The starting design was an 82-residue minibinder that laid two helices against the ribosomal silencing factor RsfS.

Target sequence: MRDLAVAALEDAKGQDIQVIDLADRSSFADYMIIVSGTSTRQVKAMSDRLIDNVRAHGIRPLGVEGAREAEWILVDLADVVVHLMLPQTRAFYNLEKLWAAPPASRSLRA

Starting binder: SLEEIEREIRSLRRNLFAIKGLLILLEFVDEVEEELEEADDVDEEEKAERKEEIREIKQKLEEPLDVRMKEFEEDFERALRQ

Predicted complex (target, then binder):
């Protein structure tokens, strides 16, 4: 699932794809992916392409939230949760500090 | 009506997925803070500065979580009164 989701986001021209391994610490998912799109239109299009791609591989998303506003879309793929954001949303929450400096050993980068 | 029930269920599901996604992100924030506490290659002054940054991130993320939790509770209460 992780590799399929990353490939779909790359094909959709997703920016700054951050893959985070949650395996030992989360009962909800194995991986979390954070990716940026340059506009709400691109964020929405990326979300749609991700969903279409996983469905083409026989996987049904558990949920999608935020698609109308598209400033922050969450796609729940069960084992993988994908956050699709505008760069300003990502900067507002200062998320880069979570993986940009030591210790960042649990972060997996695409 | 069935349409009203479907709308309430969809709203509850959307809020639940949003809450789940935010909780997973907050779980990761807690993990980063824990790893920082255990790090040997970061001095205490740097640890204090980075812990403050992480706590600020957590505090900001609690706002959308609280909004979604309140919306879920209101939708749930409304559904029970139907």

Helix 1 ran across the target's strands, touching M32, E65, W72, D76 and V81, and along the loop carrying target R25, S26 and F28. Helix 2 rested on the target's helical stretch around Y93, K97 and L98. All structures and effects described here were computed, and none was measured in an experiment.

## Trial 1: E27D/E53W

Binder E27, in helix 1, hydrogen-bonded to target S26 and lay against target F28, while binder E53, in helix 2, touched target K97. The calculation disfavored E27D/E53W. No reliable binding pose emerged, so neither the shorter acid nor the bulky tryptophan could be singled out.

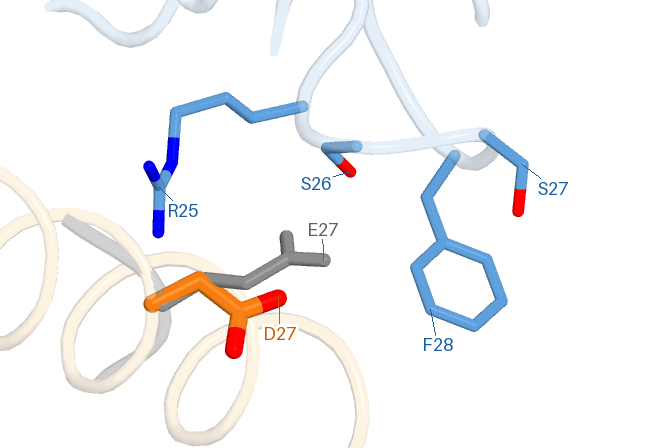
E27D near target R25, S26, S27 and F28, with the old side chain in gray, the new one in orange and target residues in blue. Here and below, any dashes link polar atoms that lie close in one sampled model; the description keeps to bonds found in a majority of the models.

## Trial 2: I24L

Binder I24, in helix 1, sat against target F28 and V81. With I24L, the modelled interaction was essentially unchanged. Leucine kept both partners and added target A29, probably an even trade between similar hydrophobic side chains. The starting design remained the current lead.

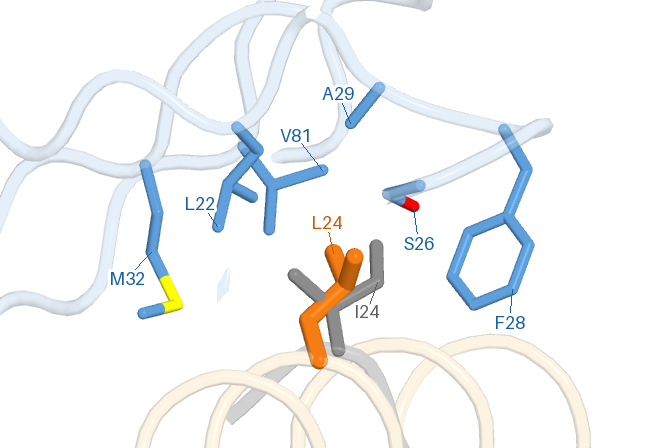
I24L among target L22, F28, A29, M32 and V81.

## Trial 3: L25R/E35D

In helix 1, binder L25 nestled against target M32 and W72, and binder E35 formed a salt bridge with target R106. L25R/E35D was expected to reduce affinity sharply. The complex could not be modelled with confidence. Burying arginine in a hydrophobic patch was a plausible cause, though the shortened acid may have contributed.

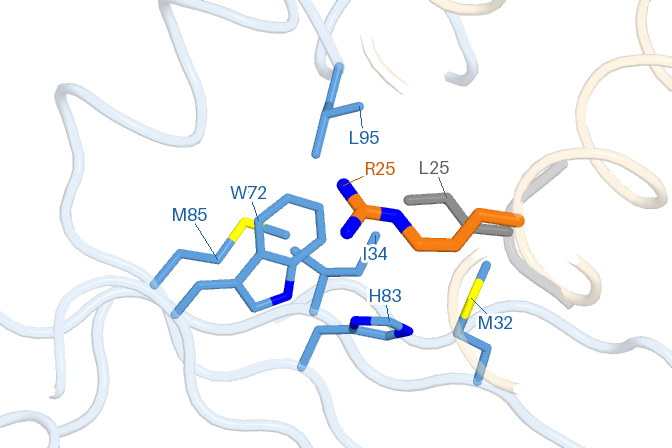
L25R, laid onto the earlier design's pose, near target M32, W72, H83 and L95.

## Trial 4: E53D

Binder E53 leaned on target K97. The calculation was indifferent to E53D. Aspartate made a salt bridge with that lysine, but binder K20 and I24 lost some packing, which may have offset the gain. The mutation was not kept.

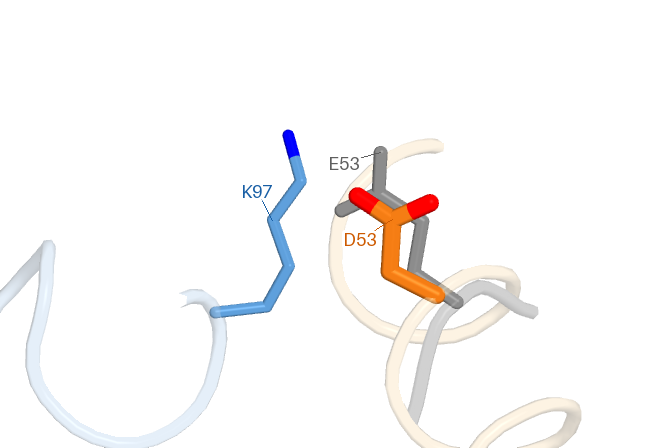
E53D beside target K97.

## Trial 5: E35L/R50K

Binder E35 paired with target R106, and binder R50, in helix 2, hydrogen-bonded to the backbone of target A101 and P102. E35L/R50K weakened the modelled interaction. Leucine touched target P103 but gave up the salt bridge, while lysine lost the hydrogen bonds and sat near the like charge of target K97. Either could have been costly.

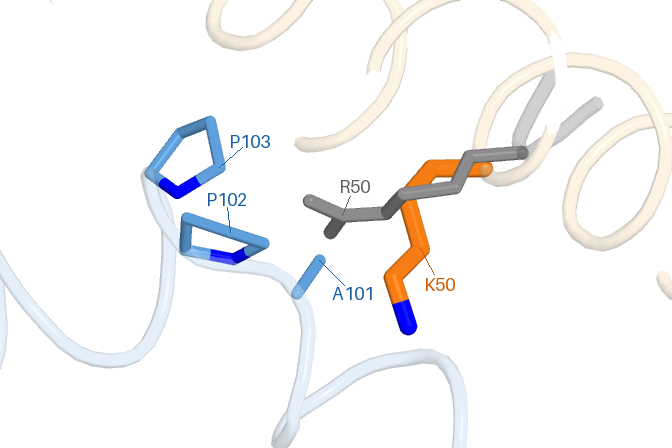
R50K near target A101, P102 and P103.

## Trial 6: F17T/E31S

In helix 1, binder F17 covered target L62 and G63, while binder E31 touched target R25 and formed a salt bridge with target R106. F17T/E31S was favored by the calculation and became the current lead.

Threonine settled against target G63, V64, E65 and L74, and serine kept only target R25. Binder K20 gained a hydrogen bond to the backbone of target A78, and binder E35 replaced E34 as the acid paired with target R25. Smaller side chains may have seated the helix better, though the credit could not be divided.

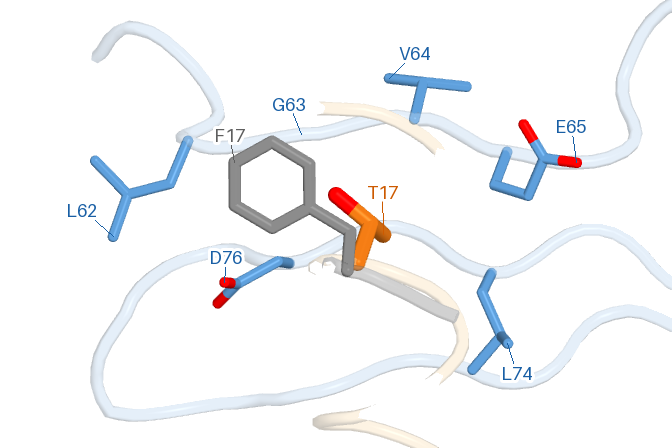
F17T against target L62, G63, V64, E65 and L74.

## Trial 7: I24S

In the current lead, binder I24 contacted target L22, F28 and V81. I24S was expected to leave affinity about the same and was not adopted. Serine only grazed the pocket, but binder K20 and L23 made new contacts with target F28, perhaps compensating.

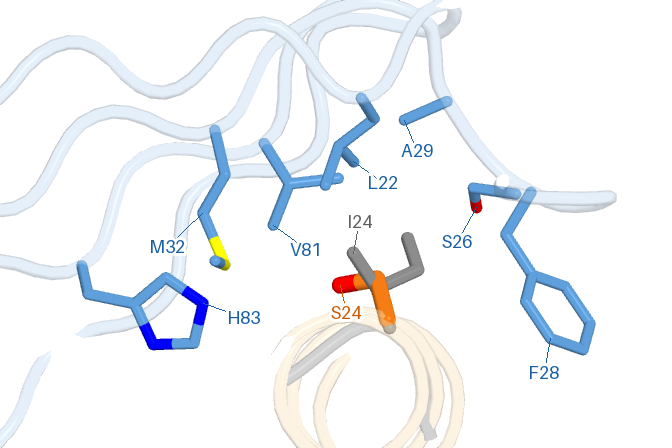
I24S among target L22, S26, F28, M32, V81 and H83.

## Trial 8: V32W

Binder V32, in helix 1, just brushed target L98. The calculation disfavored V32W. Tryptophan spread over target K97, L98 and A101 through P103, so the contacts alone did not explain the loss. A large ring may have been awkward to accommodate there.

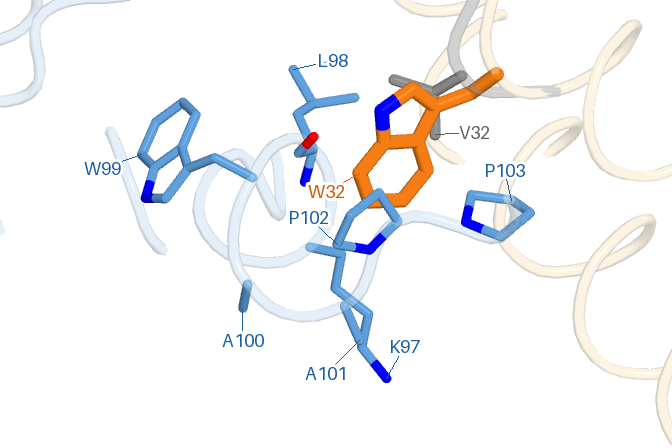
V32W beside target K97, L98, A101, P102 and P103.

## Trial 9: E46M/R50D

In helix 2, binder E46 and R50 now only skimmed target P102, with R50 also near target K97. The modelled interaction held steady with E46M/R50D, and the current lead stayed. Methionine found no lasting partner, while aspartate formed a salt bridge with target K97. That pairing was probably too exposed to add much.

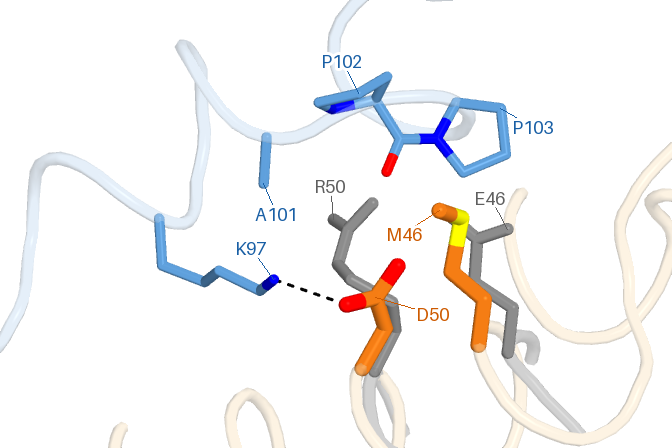
E46M/R50D near target K97, A101, P102 and P103.

## Trial 10: L61F

Binder L61, in helix 2, rested on target Y93. L61F was expected to reduce affinity. Phenylalanine kept that contact and reached target W72 and L95, but binder L22 lost its hold on target W72. The ring may have crowded the space shared by the two binder helices.

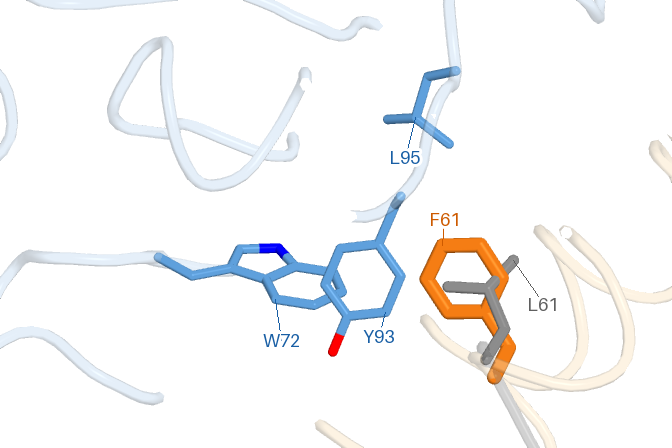
L61F among target W72, Y93 and L95.

## Trial 11: E35D/I57W

Binder E35 formed a salt bridge with target R25, and binder I57, in helix 2, lay on target N94 and L98. Under E35D/I57W, the modelled interaction became much weaker. Aspartate lost steady contact with the target. Tryptophan added target K97 and hydrogen bonds to the backbone of target Y93 and N94, but binder L22 came off target W72. The lost bridge, the added bulk or both may have been responsible.

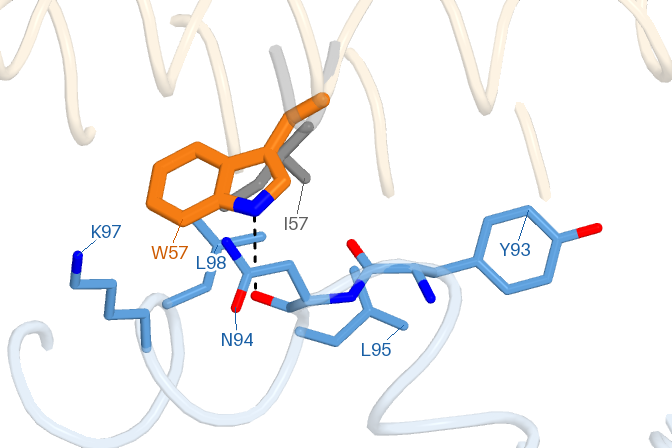
I57W beside target Y93, N94, K97 and L98.

## Trial 12: I24F/I57A

Binder I24 touched target L22, F28 and V81, and binder I57 touched target N94 and L98. I24F/I57A was disfavored by the calculation. Phenylalanine extended to target S26, A29, Y31 and M32, whereas alanine hardly reached its neighbors, and binder V29 lost target L98. Thinner packing around that leucine was one likely cost, though an overfilled pocket at binder position 24 was also possible.

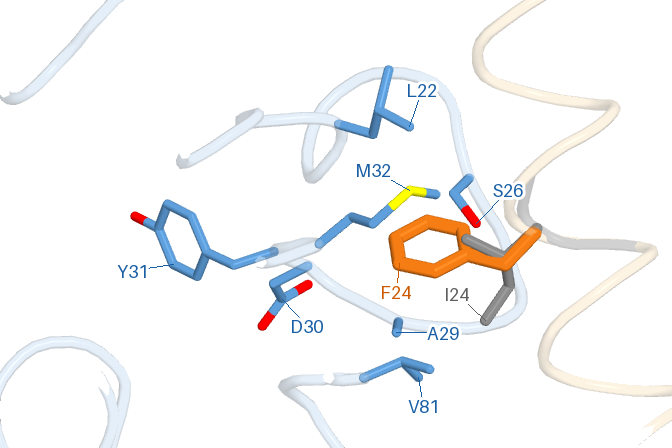
I24F among target L22, S26, A29, Y31, M32 and V81.

## Trial 13: G21A/I24V

Binder G21, in helix 1, hovered over target L74, V81 and H83, next to the contacts of binder I24 with target L22, F28 and V81. G21A/I24V was expected to enhance affinity and gave the new current lead.

Alanine pressed onto target L74, and its backbone hydrogen-bonded to target H83. Valine contacted target L22, F28, A29 and M32, while binder L25 shifted from target W72 to H83. Alanine plausibly filled a gap and steadied the helix, but it was not tested apart from the valine.

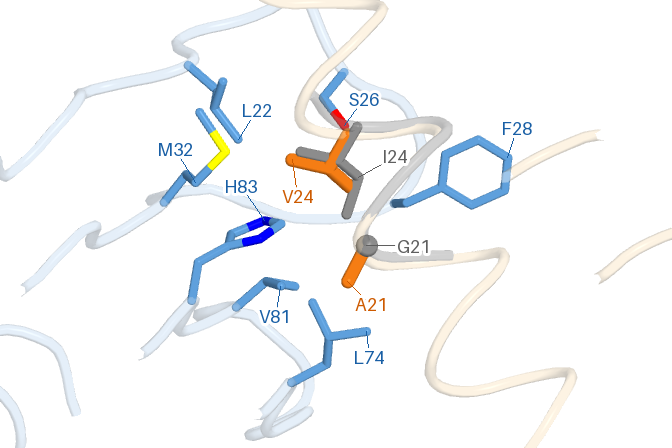
G21A/I24V against target L22, F28, M32, L74, V81 and H83.

## Trial 14: V32Y/E35Y

Binder V32 lightly touched target L98, and binder E35 paired with target R25. The modelled interaction got weaker with V32Y/E35Y. One tyrosine merely grazed target K97 and L98, and the other target P102. The salt bridge had apparently been traded for rings with little to rest on.

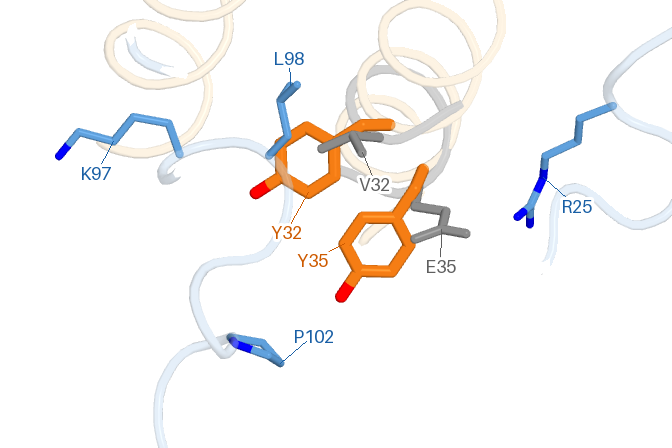
V32Y/E35Y near target R25, K97, L98 and P102.

## Trial 15: K20F/F28V

In helix 1, binder K20 formed a salt bridge with target D76 and hydrogen bonds to the backbone of target F28 and A78. Binder F28 lay against target I20, M32 and L98. The calculation disfavored K20F/F28V. The new phenylalanine touched target F28, D76 and V81 without those polar bonds, and valine retained only target M32. Both losses could have mattered.

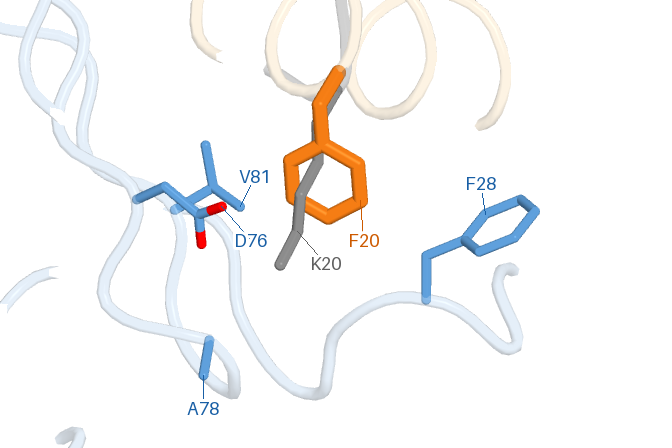
K20F near target F28, D76, A78 and V81.

## Trial 16: L23F/L25S

In helix 1, binder L23 touched target F28, and binder L25 sat on target M32 and H83. A large reduction in affinity was expected from L23F/L25S. Phenylalanine kept the same partner, but serine touched only target L95, and binder A21 lost its hydrogen bond to target H83. As in trial 3, a polar replacement for the leucine was the likelier culprit, though again it was not isolated.

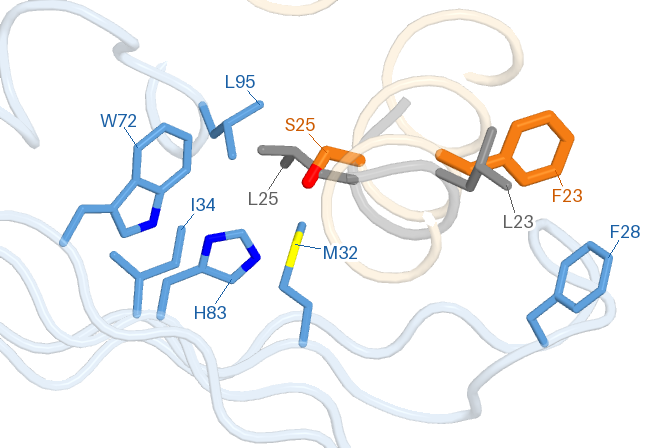
L23F/L25S near target F28, M32, W72, H83 and L95.

## Trial 17: A18M

Binder A18, in helix 1, made only faint contact with target E65 and L74. A18M weakened the modelled interaction. Methionine packed against both, yet binder R14 lost its salt bridge to target E65, and binder A21 its hydrogen bond to target H83. The longer side chain may have propped the helix away from the strands.

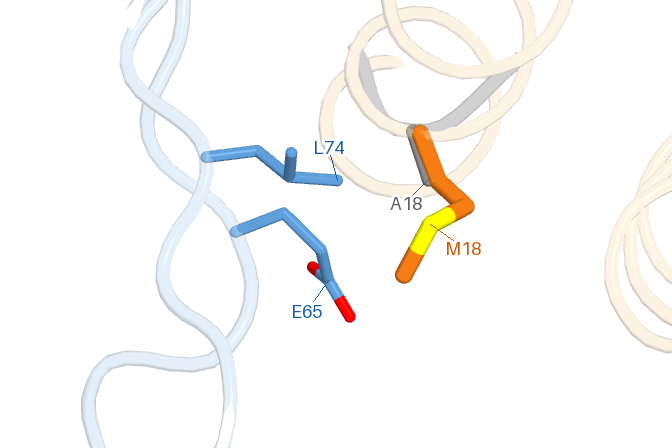
A18M beside target E65 and L74.

## Trial 18: S31R/E34L

In helix 1, binder S31 touched target R25, while binder E34 had no lasting target contact. The calculation neither favored nor disfavored S31R/E34L, so the current lead stood. Arginine lay against target R25 despite their like charges, and leucine found no partner. This edge of the interface seemed tolerant.

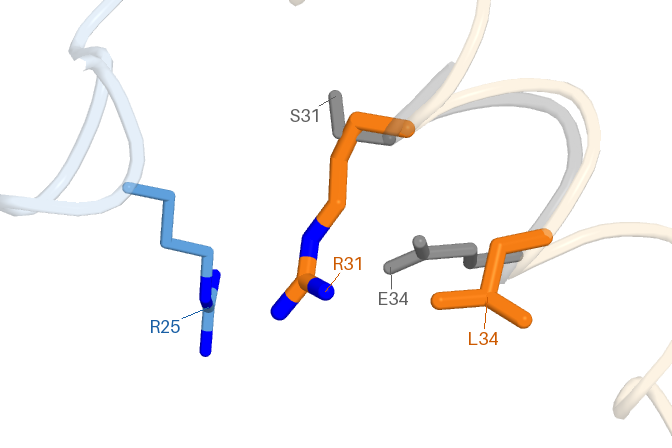
S31R/E34L near target R25.

## Trial 19: N15D

Binder N15, in helix 1, made no steady contact with the target. With N15D the modelled interaction got stronger, and the mutation was kept. Aspartate did not engage the target either. Binder A18 gained packing on target E65, while binder R14 lost its salt bridge and binder R68 its packing there. These contacts did not explain the improvement.

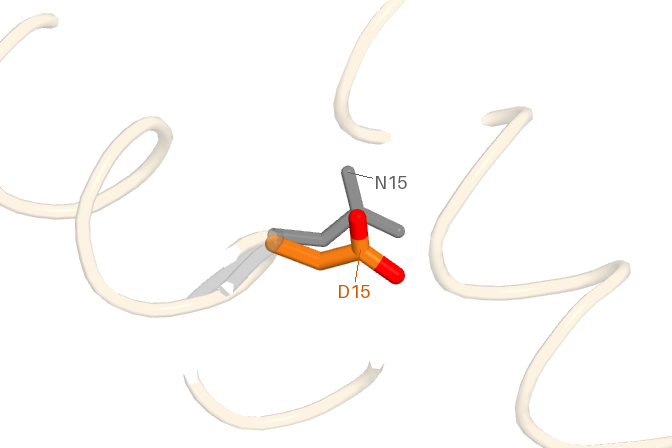
N15D, with no target residue close enough to be drawn.

## The resulting design

The best design carried N15D/F17T/G21A/I24V/E31S. Its modelled interaction was much stronger than that of the starting design, and its interface was predicted with confidence.

Final binder: SLEEIEREIRSLRRDLTAIKALLVLLEFVDSVEEELEEADDVDEEEKAERKEEIREIKQKLEEPLDVRMKEFEEDFERALRQ

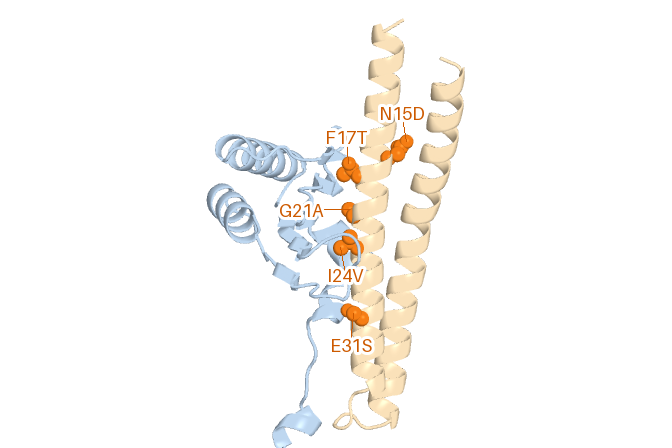
The whole final complex, with the target in pale blue, the binder in pale orange and the side chains that differ from the start as orange spheres.

## What RsfS wants from a binder

The predictions favored a helix with compact side chains facing the target's strands: binder T17 over target G63 through E65, A18 beside target E65, and A21 on target L74 and H83. Binder position 24 tolerated leucine or serine, and held valine in the best design.

Hydrophobic residues carried the center. Binder L25 sat on target M32 and H83, binder F28 on target I20, M32, L98 and W99, binder I57 on target N94 and L98, and binder L61 on target Y93. Binder K20 supplied a positive charge for target D76, while binder E27 hydrogen-bonded to target S26. Apart from L61, these were changed only in paired mutations, so their individual importance remained an inference.

The calculations argued against extra bulk at binder positions 18, 32 and 61, even when it added contacts, and against pairs that made position 25 polar. Every pair replacing binder E35 was also disfavored, although that residue had no steady target contact in the final model. New salt bridges to target K97 brought no predicted gain. Overall, the predictions favored a close fit along helix 1 with the hydrophobic center left intact.